# Side-chain changes in a minibinder against a Pseudomonas TetR family domain

The starting design is a 76-residue minibinder that lays two helices against a TetR family transcriptional regulator C-terminal domain-containing protein from the Pseudomonas syringae group. All structures and binding effects described here come from computation rather than measurement.

Target sequence: MPAVLEHRDKKIAGRLQGADQVASLQGFQSFLKQVMSFSIEDAAVSQALMIINTESLSVTHPAHRWFSERFAIVHGHLQAHLKLLVEAGEIRADIDARQISLEIAAMMDGMQIQWLRSPGDVQIEEGFARFLERLARDLAAR

Starting binder: SELDELIERALKAVEKQQEFFFMAYLFVNLVAARGGDDDDTEEDLKIARKMMKEQEKFQKEIRKLMKEVLKEMEKQ

In silico complex, binder last:
Amino acid sequence: MPAVLEHRDKKIAGRLQGADQVASLQGFQSFLKQVMSFSIEDAAVSQALMIINTESLSVTHPAHRWFSERFAIVHGHLQAHLKLLVEAGEIRADIDARQISLEIAAMMDGMQIQWLRSPGDVQIEEGFARFLERLARDLAAR
Amino acid sequence: SELDELIERALKAVEKQQEFFFMAYLFVNLVAARGGDDDDTEEDLKIARKMMKEQEKFQKEIRKLMKEVLKEMEKQ
């Protein structure tokens, strides 16, 4: 099983190295919407992750390092995507990629917490899509 | 502790699924952008469908582990 997955991962990575499929602003929005949609697919999983995430702010918690490293990876991927968008002329060159990546991650986490507290009242996918539309307008190249 | 071990196992499963999801998503977008070459398109669609099946397996494992984590937290 792992060897088969590694082979397919290498094949996919090789095809993606020269690809520009995520170099459009619409593609970036679509990717983030899919991440949100996947994250809220099972409310119990979302709840467990949010509890562990917040409890692990304590440096002695067993998940402290795991979340610190995962957020660093997430922020790195987001910054890399934003820089590709700048290079493609899709967004302004004068953006603060680190700050924007923090805002995106914060909005995803904060919206999930709001939704977990009031799942019948919070339209999380529509609300996140509207946030991304506002962000895209702010970032768009002139 | 048993809770700590459950958390570690659950987060490891989440880590693997997140890495697989990112690769699967990029692959699906690559296939969509290419537009449908005959031989490459058919093989790429088979790979994309299999990747979606693997995502479902990851989700089921994570769901099981996280339910165990939540249950163990209530004992603590």

On binder helix 1, L11 and V14 meet target W66, Q18 and E19 engage target R70, and F21, F22 and Y25 cover the region around target F31 and F38. On helix 2, R63 pairs with target D42, while M66 and L70 lie against target A48 and its neighbors.

Each round compares a change with the baseline, the best design so far. Residues belong to the binder unless labeled as the target's.

## Round 1: E19K

If E19K is introduced, binding is predicted to stay about the same. On helix 1, E19 forms a salt bridge with target R70, whereas K19 finds no lasting partner. The bridge appears dispensable, although new contacts by I47 and Q55 may offset its loss. E19 is retained.

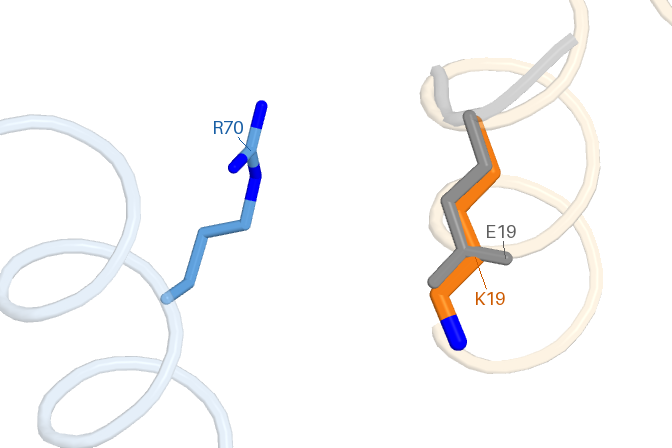
E19K and target R70, with the old side chain in gray, the new in orange and target residues in blue. Dashes in these pictures mark polar contacts in a single prediction; the description keeps to bonds found in a majority of the models.

## Round 2: L30F

In simulations of the complex, the L30F variant binds about as favorably as the baseline. Leucine and phenylalanine both rest against target R15 and L16. This part of helix 1 seems to have room for a ring without profiting from it, and L30 stays.

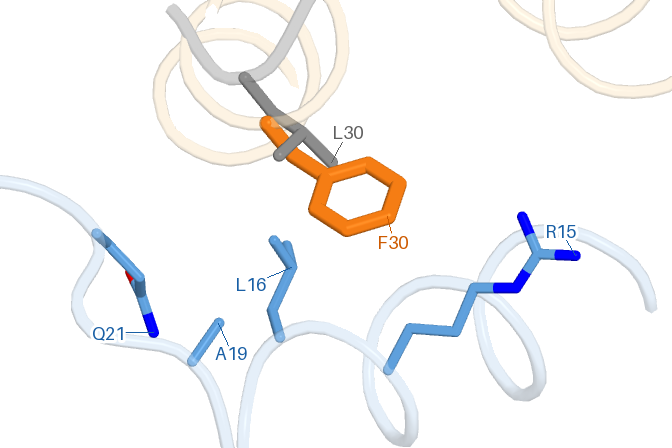
L30F with target R15, L16, A19 and Q21.

## Round 3: V14L

Set against the baseline, V14L is predicted to bind more weakly. V14 touches target W66, and the longer leucine also reaches target L49. However, F21 loses target V35 and I62 loses target V45, suggesting that the extra bulk disturbs the surrounding fit. The change is dropped.

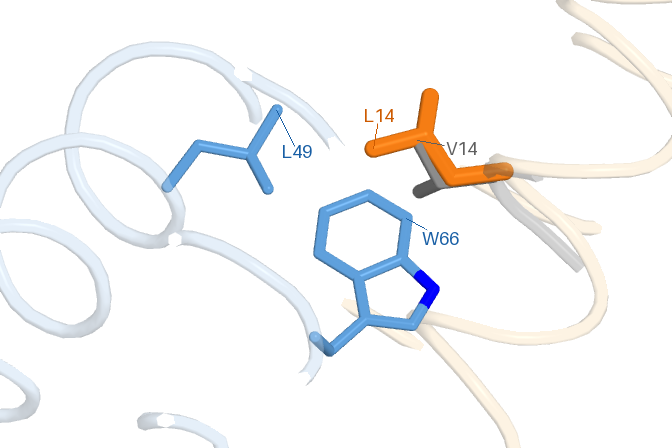
V14L with target L49 and W66.

## Round 4: N29Q

For N29Q, predicted affinity holds steady. Late in helix 1, asparagine grazes target Q21 and glutamine grazes target V22. Lengthening the amide side chain apparently adds little at this loop, so N29 remains.

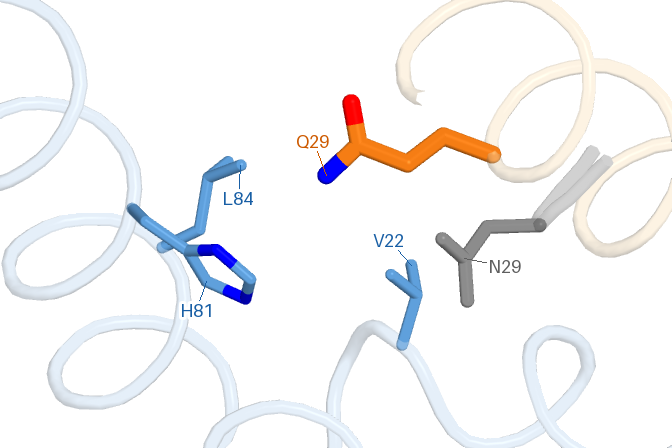
N29Q with target V22, H81 and L84, the old binder overlaid on the new pose.

## Round 5: R34K

With R34K, the predicted verdict is essentially no change. This loop residue sits near target R15, and lysine preserves the potentially repulsive pairing of positive charges. New contacts by M23, F27 and I47 bring no net benefit, and R34 is kept.

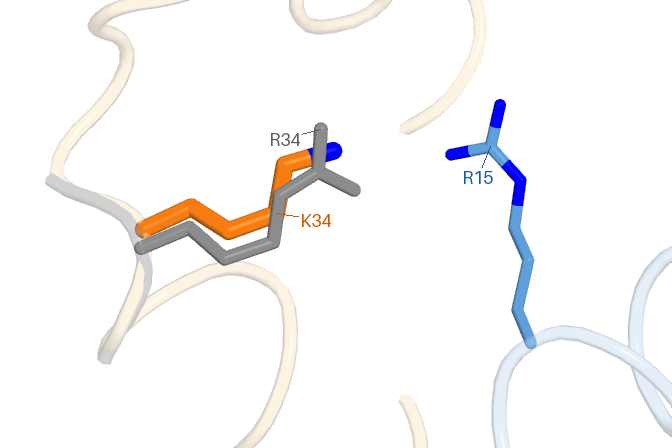
R34K with target R15.

## Round 6: M23Q

The simulated M23Q variant binds on a par with the baseline. Methionine lies against target I12, while the more polar glutamine only brushes target L16. V14 and F21 also lose contacts, but new salt bridges from D40 to target K11 and D44 to target R8 may compensate. M23 stays.

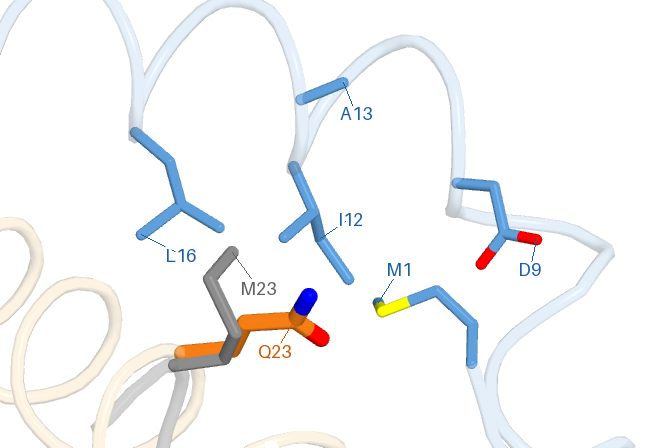
M23Q with target M1, D9, I12, A13 and L16.

## Round 7: Y25F

Y25F and the baseline are predicted to bind about equally. Removing the hydroxyl removes a hydrogen bond to the backbone of target F31, but the ring still meets target F31 and Q34. That bond seems to contribute little. The baseline keeps Y25.

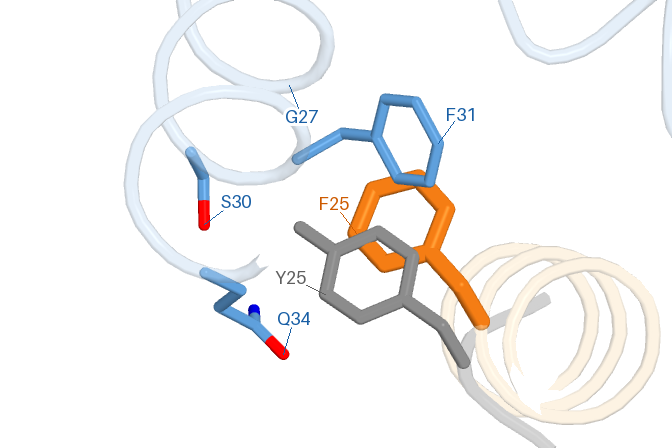
Y25F with target G27, S30, F31 and Q34.

## Round 8: R63Y

For R63Y, predicted affinity declines. Tyrosine touches target D42 and V45 but cannot reproduce arginine's salt bridge to the aspartate. The missing charge is a plausible cause, though Q17 and Y25 also lose contacts. The change is discarded.

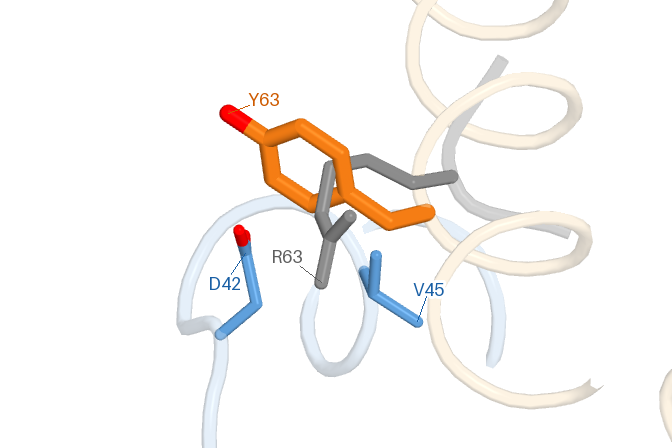
R63Y with target D42 and V45.

## Round 9: E43D

If E43D is introduced, binding is expected to remain much the same. Neither acidic side chain holds a contact with the target from this early helix 2 position, so shortening it plausibly matters little. E43 remains.

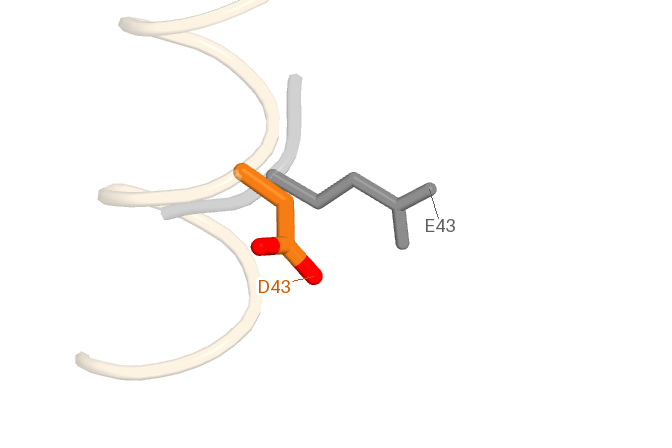
E43D with the old binder overlaid on the new pose and no target residue near enough to draw.

## Round 10: E43K

In simulations, E43K binds about as well as the baseline. Unlike glutamate, lysine reaches target R8, as I47 now does too. A contact between two positively charged residues may offer little net reward, and the change is not kept.

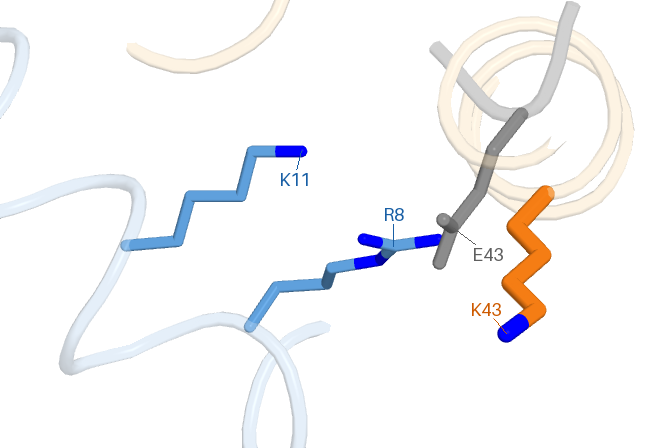
E43K with target R8 and K11.

## Round 11: E43A

Between E43A and the baseline, the prediction is roughly a tie. Alanine, like glutamate, makes no persistent target contact. Together, the variants suggest that position 43 is indifferent to charge and size within the range tried. E43 is retained.

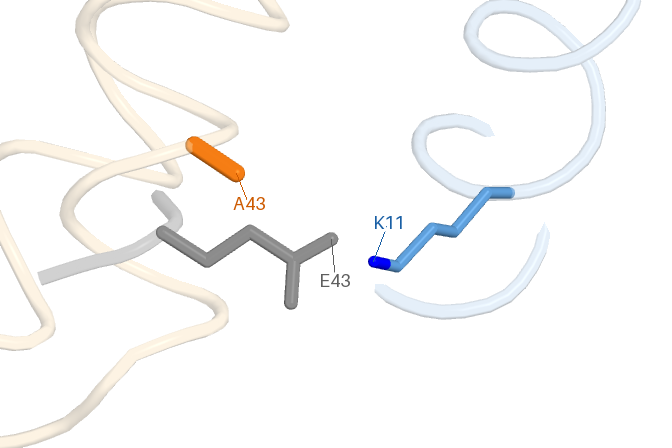
E43A with target K11.

## Round 12: Q18R

For Q18R, computed affinity falls. Q18 hydrogen-bonds to target R70. Arginine gives up that bond, leans against target F38 and brings a positive charge near target R70, while Q59 loses its contacts with target F38 and E41. Repulsion and displacement may both contribute, and Q18 stays.

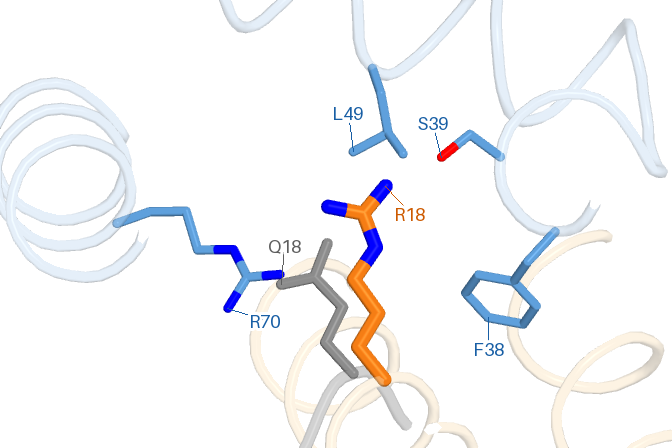
Q18R with target F38, S39, L49 and R70.

## Round 13: I47V

With I47V, binding is predicted to be largely unchanged. On helix 2, isoleucine only skims target K11, and the shorter valine has no stable contact. There seems to be little to lose here, and the baseline keeps I47.

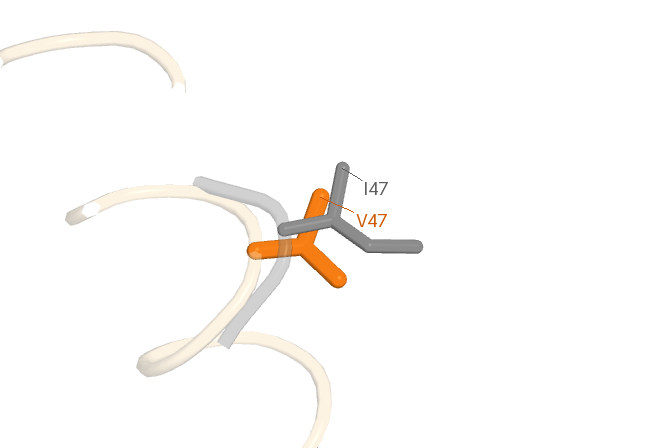
I47V with the old binder overlaid on the new pose and no target residue within drawing range.

## Round 14: E54L

The modelled E54L variant binds about as favorably as the baseline. Glutamate is marginally in contact with target R8, and leucine finds no hydrophobic partner. The pose shifts and Y25 loses contacts with target F31 and Q34, with no clear net effect. E54 remains.

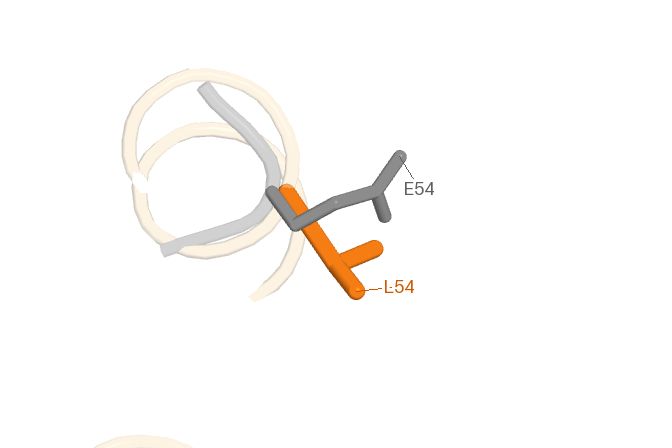
E54L with the old binder overlaid on the new pose and no target residue close enough to show.

## Round 15: F21M

Set against the baseline, F21M is predicted to bind more tightly. Phenylalanine contacts target Q34, V35 and F38, and methionine keeps the hydrophobic V35 and F38. Y25 gives up target Q34 and its backbone bond to target F31, and now touches and hydrogen-bonds to target H81. V14 gains target L49, while L11 loses target A63.

The flexible methionine may let helix 1 settle better than the rigid ring does. F21M becomes the baseline.

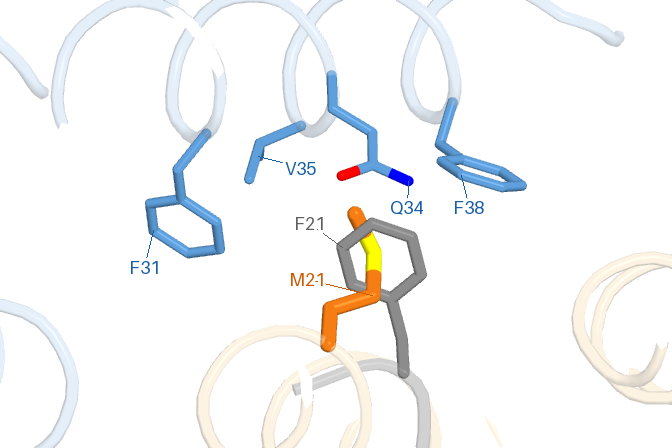
F21M with target F31, Q34, V35 and F38.

## Round 16: L26D

For L26D, made on the F21M baseline, predicted affinity improves. Leucine touches target L16. Aspartate keeps that contact, adds target Q21 and hydrogen-bonds to target H81, as Y25 loses its own bond to that histidine. F22 gains target V74, and N29 meets target Q21 and now bonds to target V22 backbone to backbone.

A short hydrogen-bond acceptor appears to suit this partly polar site better than leucine. L26D is carried forward.

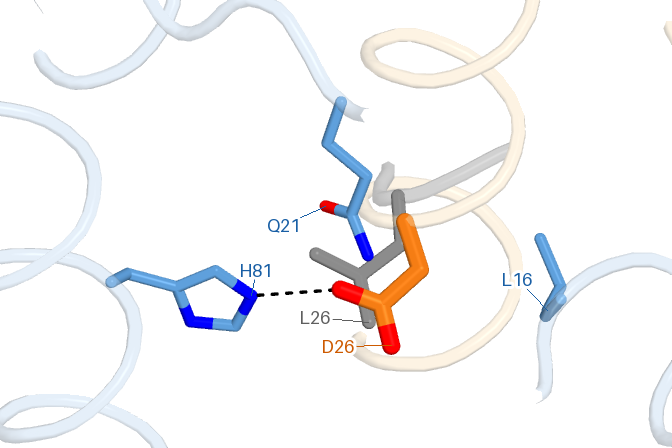
L26D with target L16, Q21 and H81.

## Round 17: R63K

If R63K is added to F21M and L26D, binding is predicted to stay about level. In this baseline, R63 forms salt bridges with target E41 and D42. Lysine keeps the bridge to target D42 and the contact with target V45. Alongside R63Y, this suggests that a positive charge matters more than arginine itself. R63 is retained.

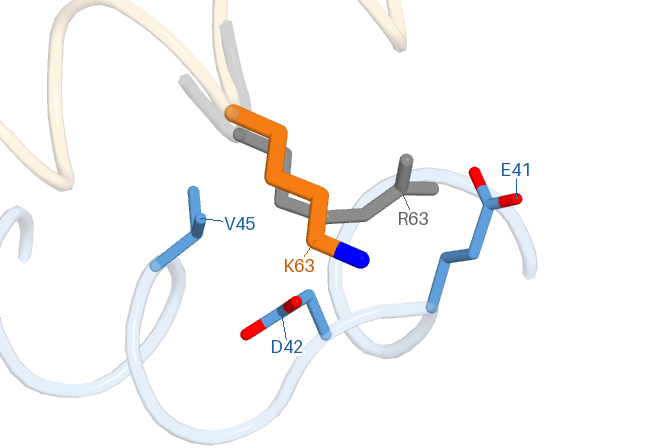
R63K with target E41, D42 and V45.

## The design with F21M and L26D

The best design overall carries F21M and L26D. It is predicted to bind far better than the starting design, and its interface is modelled with confidence.

Final binder: SELDELIERALKAVEKQQEFMFMAYDFVNLVAARGGDDDDTEEDLKIARKMMKEQEKFQKEIRKLMKEVLKEMEKQ

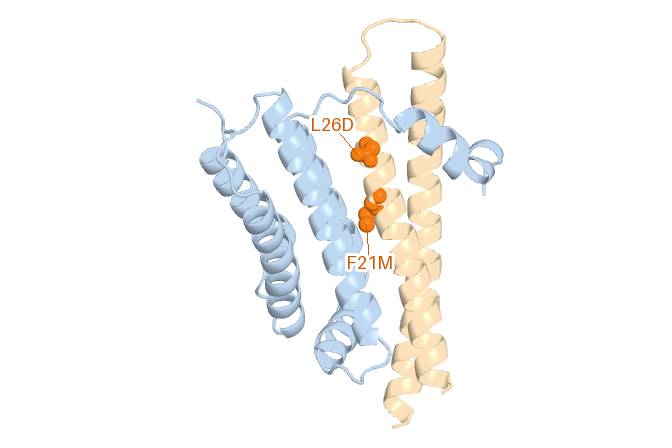
The final complex, with the target in pale blue, the binder in pale orange and the side chains that differ from the start as orange spheres.

## What the predictions favor against this target

The modelled interface rests on hydrophobic contacts along both helices. L11 and V14 meet target W66, M21 meets target V35 and F38, and F22 and Y25 sit around target F31 and H81. M66 and L70 cover target A44, V45, A48 and L49. Positions 11, 22, 66 and 70 were not varied, so their importance is inferred from structure alone.

The predictions favor compact valine at 14, flexible methionine at 21 and an aromatic ring, with or without a hydroxyl, at 25. Among polar contacts, they favor neutral glutamine at 18 facing target R70, aspartate at 26 facing target H81, and arginine or lysine at 63 facing target D42.

The changes tried at 19, 23, 29, 30, 34, 43, 47 and 54 have little predicted effect. The ones to avoid are the bulkier leucine at 14, arginine at 18 and uncharged tyrosine at 63, each of which reaches a new target residue yet is predicted to weaken binding.